Shaping a minibinder against a pentapeptide repeat protein

The target is a pentapeptide repeat-containing protein from Actinomycetes, or possibly one domain of it. Its binding site spans helices and nearby loops and is rich in lysine and arginine.

Target sequence: MFDCFGAGQRITQENPGADLSTMRQLHELMWLLTEALKIDSAQAVHPKLRAALAEIDHLAGGTPASKDAEEQRRKVNPLLQKASHLARAGTARTDHRGANLIGRKMRGADLRGASFRGALLIGADLREADLRRADFTGADLRGTDLRGANLADALFLTRSQLRAAVTSP

The starting design is a helical minibinder of 69 residues: MKLTKEDFEILKKFFKEYVFTVEDVQDLSENEAYYLMKEAGLFGDIEKEEFKEMFKLFKKLFKEEEESQ

Predicted starting complex, target first:
């Protein structure tokens, strides 16, 4: 009982300082891969998406290090971006990747299929914008005004991002 | 000459690995390609504007190579 309760378990829990962070990162990648697999227009990349998901699931069942999560992210990101590219076919695919759009006034804008991957949209005015099939991967939506925006089929938009935005009067 | 043969082959292998067609590559903006490479851990020390110039040349040569085959 002493060894099970004592220093061994404490040391293990304290020693993997990135264990919780690492597992969160792997689960985020699994969620993104699962969402990408729902994109029918991205069938060409589905076999690679499934393989990546299986590999990450295997890692999550063991004792992954933070280096493992970083390596998986580098391998998975191109697959997600290919899936996004296919999902946004037939739109302008306006490129706002990594853009600083803090406080930007875009009310009523036609932003169908735009990429906001990694963009800063803090406090941006997107009221009544057409955001169908826009990619929100990693976008910062704190205080973003989305009232009246059309978000049908938005890609990789989380509930947490929506909670950070303004979505109702 | 801002695009070496080695860099061309790295980019070509990458896009084929991730199932980007010639059309997909032509539709990528230089900014999108920059972040795609950076997030994949490739060309990590290159400046963004230098990468964009290299990628414009890559798109042209990649299209020409694929059309000649």
């Amino acid at each position: 009982m002493f060894d099970c309760f004592g220093a061994g378990q404490r040391i293990t829990q304290e020693n993997p300082g990135a264990d919780l962070s690492t597992m969160r990162q792997l689960h985020e990648l699994m969620w993104l891969l699962t969402e990408a697999l729902k994109i029918d227009s991205a069938q060409a990349v589905h076999p690679k998406l499934r393989a990546a998901l299986a590999e990450i699931d295997h890692l999550a069942g063991g004792t992954p290090a933070s280096k493992d999560a970083e390596e998986q992210r580098r391998k998975v990101n191109p697959l997600l971006q290919k899936a996004s590219h296919l999902a946004r076919a037939g739109t302008a695919r306006t490129d706002h990747r990594g853009a600083n759009l803090i406080g930007r006034k875009m009310r009523g804008a036609d932003l169908r299929g735009a990429s906001f991957r990694g963009a800063l949209l803090i406090g941006a005015d997107l009221r009544e914008a057409d955001l169908r099939r826009a990619d929100f991967t990693g976008a910062d939506l704190r205080g973003t005004d989305l009232r009246g925006a059309n978000l049908a089929d938005a890609l990789f938009l989380t509930r947490s991002q929506l909670r950070a935005a303004v979505t109702s009067p | 000459m801002k695009l070496t043969k080695e860099d061309f082959e790295i980019l070509k292998k990458f896009f084929k690995e991730y199932v980007f067609t010639v059309e997909d590559v032509q539709d990528l903006s230089e900014n999108e390609a920059y972040y795609l490479m950076k997030e994949a851990g490739l060309f990590g020390d290159i400046e963004k504007e230098e990468f964009k110039e290299m990628f414009k040349l890559f798109k042209k040569l990649f299209k020409e190579e694929e059309e000649s085959q």

Every structure and binding change here is a computational prediction, not an observation. Each variant is built on, and compared with, the best design so far, called the baseline. Substitutions always refer to the binder.

We begin with Tyr18His/Phe20Trp/Leu36Glu. On the target, Tyr18 rests against Pro78 and Leu79, Phe20 against Lys82, and Leu36 against Pro78 and Gln81. Our model estimates that the substitutions boost binding, making this the baseline. His18 keeps the tyrosine's partners, the larger Trp20 also reaches target His85, and Glu36 trades Pro78 for a salt bridge with target Arg97. Broader packing and charge pairing may outweigh the loss of binder Glu17's hydrogen bond to target Lys48 and binder Glu39's bridge to target Arg117.

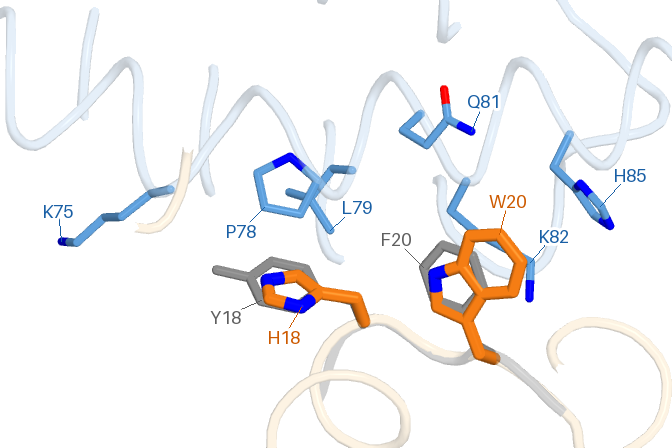
Tyr18His and Phe20Trp near target Pro78, Leu79, Lys82 and His85, with old side chains gray, new ones orange and target residues blue. Each close-up shows one of several predicted models, with close polar atoms joined by dashes; the description keeps to bonds found in a majority of the models.

Glu23Asp/Gln26Ala/Glu65Asp alters residues with no lasting target contact. With these present, the binder's predicted hold stays about the same, as does the baseline. The replacements also stay clear of the target, which probably explains the indifference.

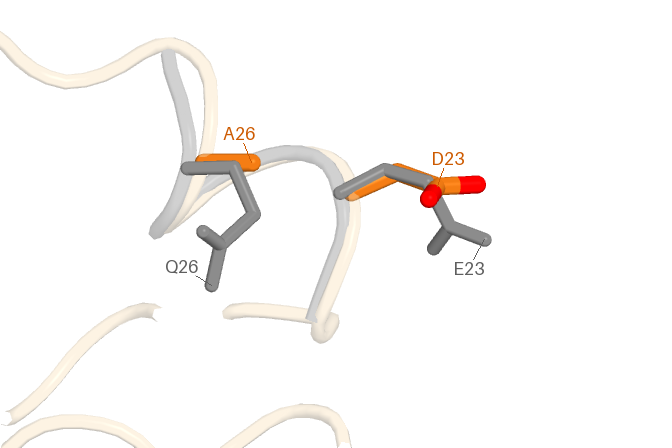
Glu23Asp and Gln26Ala, with no target residue close enough to draw.

Gln26Ala/Gly41Lys/Ile46Val also changes residues that do not steadily touch the target. The modelled grip neither tightens nor loosens appreciably, so the baseline stands. Lys41 forms a salt bridge with target Glu70 but sits near the positive Arg74, and attraction and repulsion may cancel. Binder Glu17 regains its bond to target Lys48.

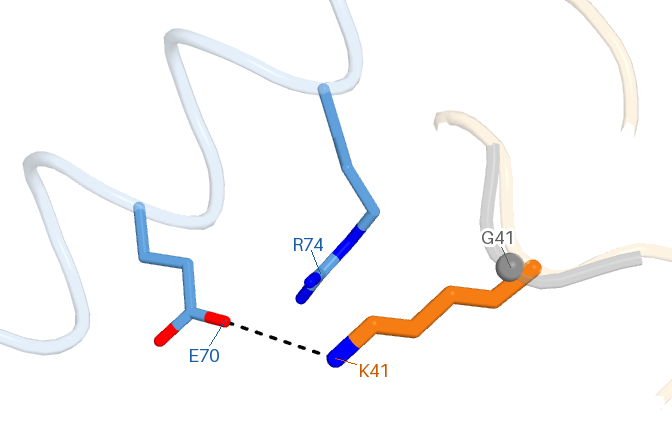
Gly41Lys beside target Glu70 and Arg74.

Val22Ala/Glu65Asp replaces side chains in the second and fourth helices, neither with a regular partner on the target. Carrying both, the binder is expected to attach more firmly, and this becomes the baseline. The contacts do not explain the gain: neither new residue engages the target, and binder Asp24 stops leaning on target His85.

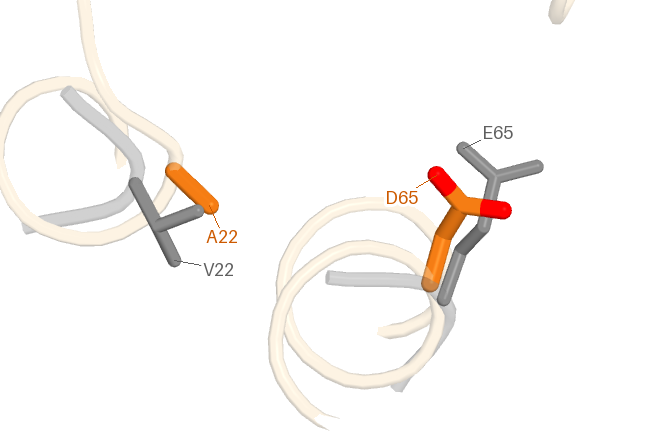
Val22Ala and Glu65Asp, with no target residue within drawing range.

Gly41Lys/Glu50Lys/Leu61Ala again involves positions without stable contacts. Predicted affinity moves upward, and all three substitutions join the baseline. Lys41 now lies against target Arg74 despite their like charges, while Lys50 and Ala61 remain out of contact. Since Gly41Lys also appeared in a neutral variant, it cannot simply take the credit, and the cause is unclear.

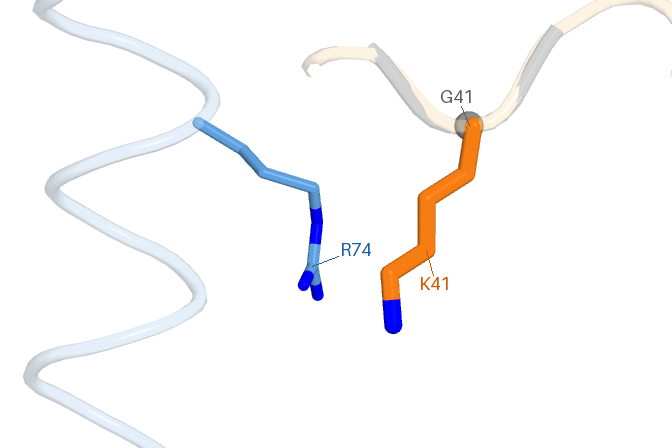
Gly41Lys beside target Arg74.

Next is Trp20Ser/Leu28Ala/Glu32Met. Trp20 covers target Lys82 and His85, and Leu28 grazes Gln81 and His85. Glu32 pairs with target Arg88, hydrogen-bonds to Gln81 and lies against Asp95 and Arg97. Our model estimates that binding is greatly diminished, and cannot place the binder reliably. Losing both a broad aromatic surface and a well-connected acid is a plausible cause.

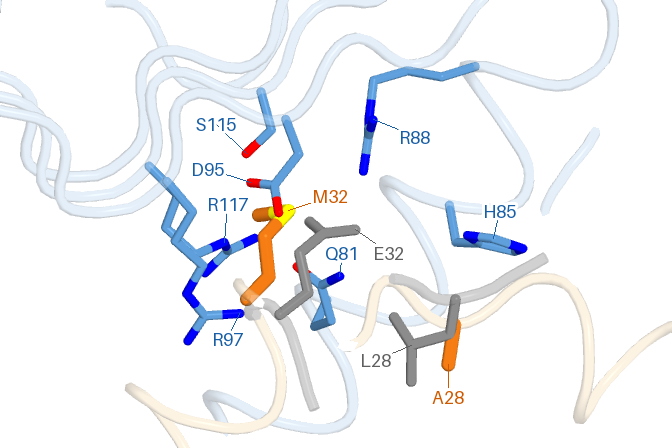
Glu32Met and Leu28Ala overlaid on the baseline pose, near target Gln81, His85, Arg88 and Arg97.

Asp27Trp/Leu28Asn/Ser29Asn rewrites a stretch where Asp27 forms a salt bridge with target Arg93, Leu28 skims the surface, and Ser29 hydrogen-bonds to target Asp95. With these in place, the predicted hold loosens sharply and no dependable pose emerges. Tryptophan cannot replace the charge pair, and asparagine may fit poorly where the small serine sat.

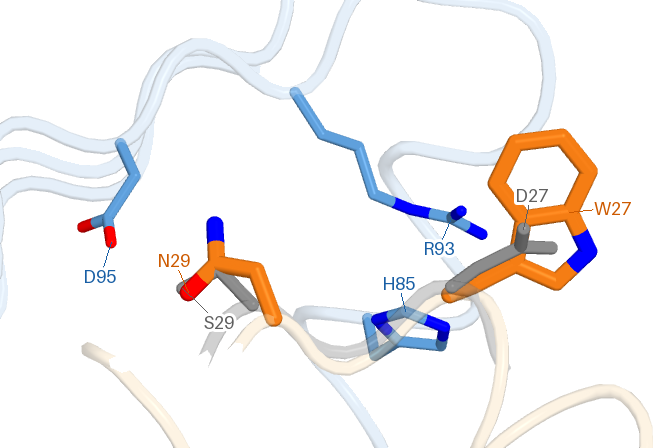
Asp27Trp and Ser29Asn overlaid on the baseline pose, near target His85, Arg93 and Asp95.

In Glu17Ile/Glu32Lys, the outgoing residues are Glu17, whose backbone bonds to target Lys48, and Glu32, the partner of target Arg88. The modelled grip is far weaker, and the binder's position is uncertain. A lysine at 32 would face target Arg88 and Arg97, so repulsion is a reasonable suspect, though Ile17 may contribute.

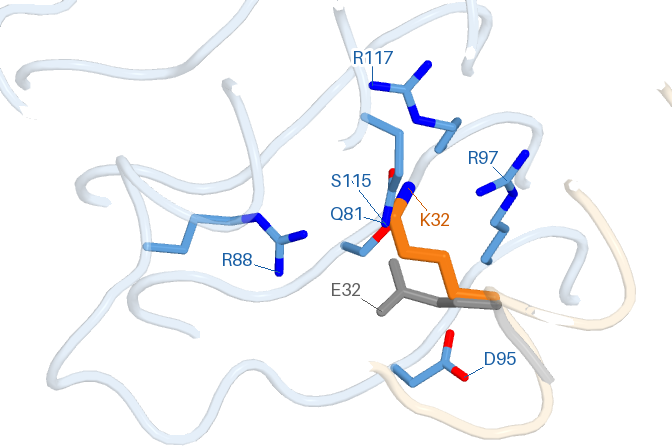
Glu32Lys overlaid on the baseline pose, near target Arg88, Asp95 and Arg97.

Glu17Tyr/His18Tyr changes the residue bonded to target Lys48 and its neighbor, which sits on target Pro78 and Leu79. This binder is predicted to attach much less firmly, with no trustworthy pose. Tyr18 made those same contacts in the starting design, so suspicion leans toward Tyr17, or toward crowding between adjacent bulky rings.

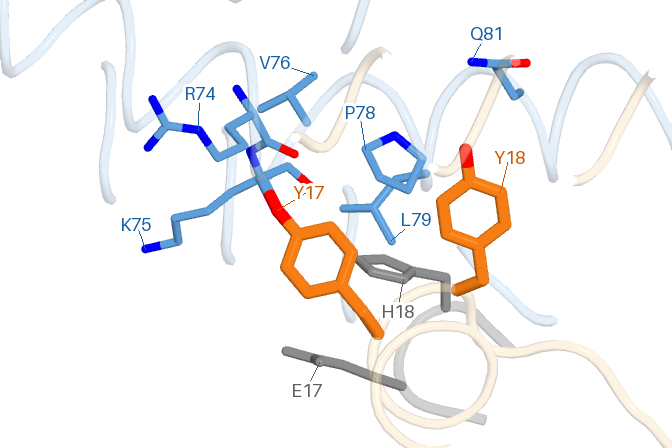
His18Tyr and Glu17Tyr near target Lys75, Pro78 and Leu79.

Leu28Lys/Glu39Asn replaces the leucine that brushes target Gln81 and His85 and a glutamate paired with target Arg97. Computed affinity drops steeply, leaving the docking unresolved. Asparagine cannot form that salt bridge, and lysine brings positive charge toward an already basic surface. Either could be responsible.

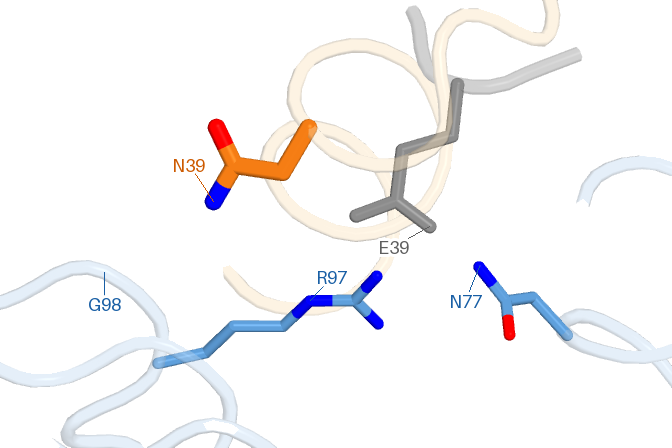
Glu39Asn overlaid on the baseline pose, near target Asn77, Arg97 and Gly98.

Now comes Asp27Glu/Tyr35Leu/Ala40Ile. On the target, Asp27 pairs with Arg93, Tyr35 lies across Arg97 and Gly98, and Ala40 only just reaches Arg74. Our model estimates that binding is diminished, so the baseline stays. Glu27 preserves the salt bridge and Ile40 presses against Arg74, but Leu35 no longer reaches Gly98. Binder Glu36 shifts from target Gln81 to Pro78, and binder Val19 picks up target Val45. The flat tyrosine ring may suit this loop better than leucine, although it is not tested alone.

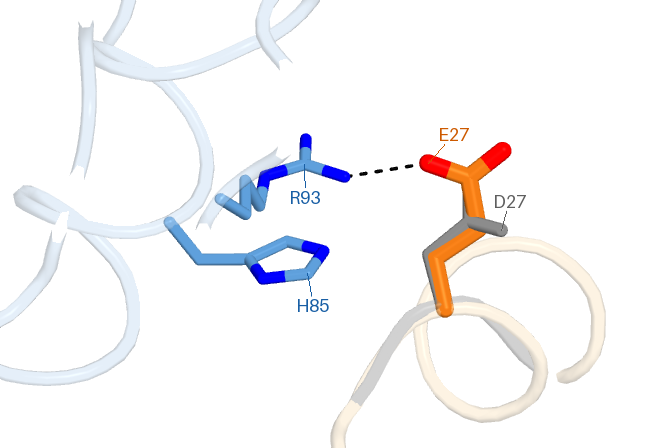
Asp27Glu beside target His85 and Arg93.

Leu28Phe/Glu32Tyr/Glu39Lys changes the lightly touching Leu28 and the acids paired with target Arg88 and Arg97. The expected hold becomes far looser, without a convincing pose. Neither salt bridge can survive these replacements, and Lys39 would probably repel the arginine that Glu39 attracted.

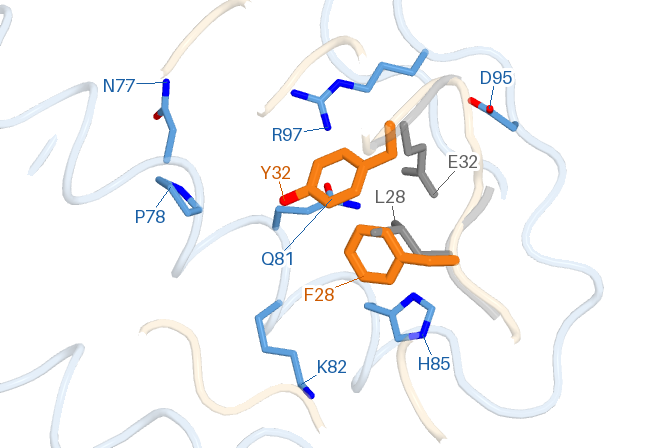
Glu32Tyr and Leu28Phe overlaid on the baseline pose, near target Gln81, His85, Asp95 and Arg97.

In Phe14Met/Glu17Gln/Asp24Ile, the original residues meet target Pro78 by packing, Lys48 through the backbone, and Lys82 by a salt bridge, respectively. The predicted grip slackens greatly, and the model settles on no clear arrangement. Isoleucine would leave Lys82 without its acidic partner, and flexible methionine may cover proline less well than a ring does.

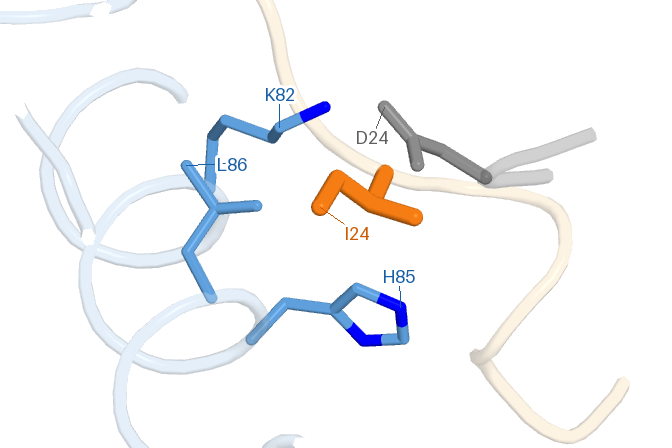
Asp24Ile overlaid on the baseline pose, near target Lys82, His85 and Leu86.

Glu17Ile/Leu28Gln/Ser29Arg revisits the link to target Lys48, the glancing leucine, and the serine bonded to target Asp95. The binder is expected to attach far less firmly, and its placement is unreliable. Arginine could in principle pair with Asp95, but it is much larger than serine and would lie near target Arg88 and Arg93. The other substitutions may matter as much.

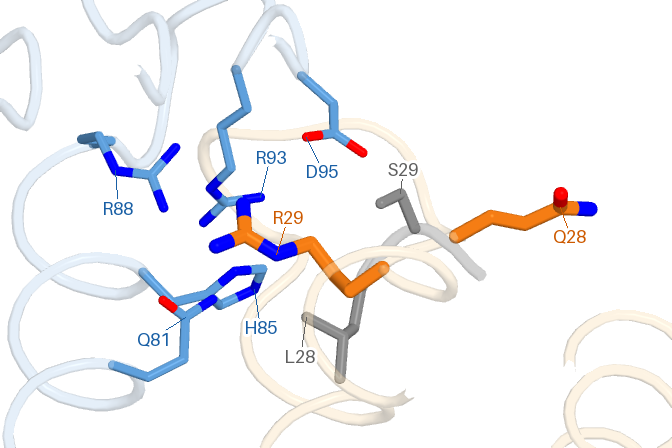
Ser29Arg and Leu28Gln overlaid on the baseline pose, near target His85, Arg88, Arg93 and Asp95.

Asp24Glu/Glu39Arg/Ala40Val alters the partners of target Lys82 and Arg97, plus the alanine at the edge of target Arg74. Modelled affinity falls a long way, with no credible pose. Setting Arg39 against target Arg97 seems the likeliest problem, since Glu24 keeps its charge and the larger isoleucine at 40 still allowed docking.

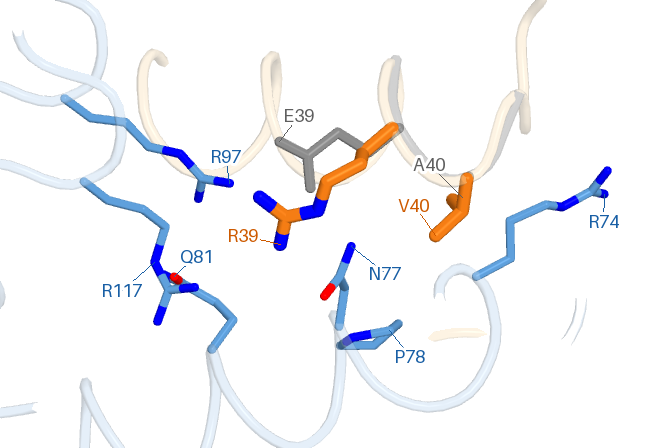
Glu39Arg and Ala40Val near target Arg74, Arg97 and Arg117.

Phe14Ile/Glu17Tyr/Asp27Glu changes residues that contact target Pro78, Lys48 and Arg93, respectively. Our model estimates a large loss of binding and leaves the pose in doubt. Glu27 kept its salt bridge earlier, which points toward the first-helix substitutions. Why position 17 would matter is unclear, as its bond uses the backbone.

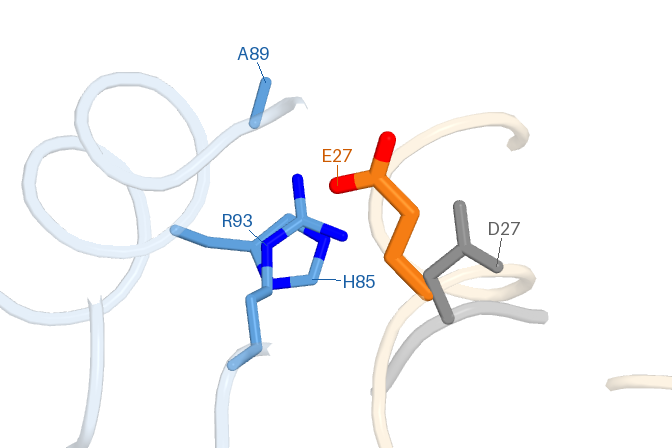
Asp27Glu overlaid on the baseline pose, near target His85, Ala89 and Arg93.

The best design overall carries Tyr18His/Phe20Trp/Val22Ala/Leu36Glu/Gly41Lys/Glu50Lys/Leu61Ala/Glu65Asp. It is predicted to bind far better than the start, with a confidently modelled interface.

Final sequence: MKLTKEDFEILKKFFKEHVWTAEDVQDLSENEAYYEMKEAKLFGDIEKEKFKEMFKLFKKAFKEDEESQ

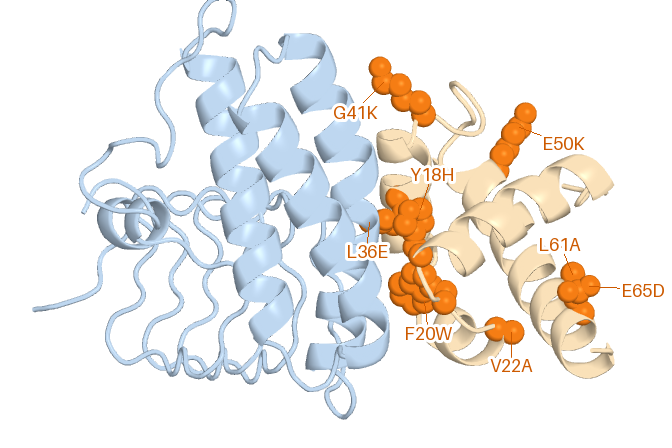
The final complex, with the target pale blue, the binder pale orange and side chains that differ from the start as orange spheres.

The predictions favor a binder that meets this target's positive charges with acids: Asp24 for target Lys82, Asp27 for Arg93, Glu32 for Arg88, and Glu36 and Glu39 for Arg97. They also favor rings for packing, with Phe14 and His18 on target Pro78, Trp20 over Lys82 and His85, and Tyr35 across Arg97 and Gly98. Small polar side chains, binder Ser29 and Asn31, hydrogen-bond to target Asp95, while binder Val19 rests on target Ala44 and Lys48.

The model argues against removing those acids, and especially against positive charge at binder positions 32 and 39. Glu17 and Leu28 are also safest left alone, since every variant changing either has much weaker predicted binding. All of these substitutions came in groups, so the evidence is firmer for the overall pattern than for any single residue.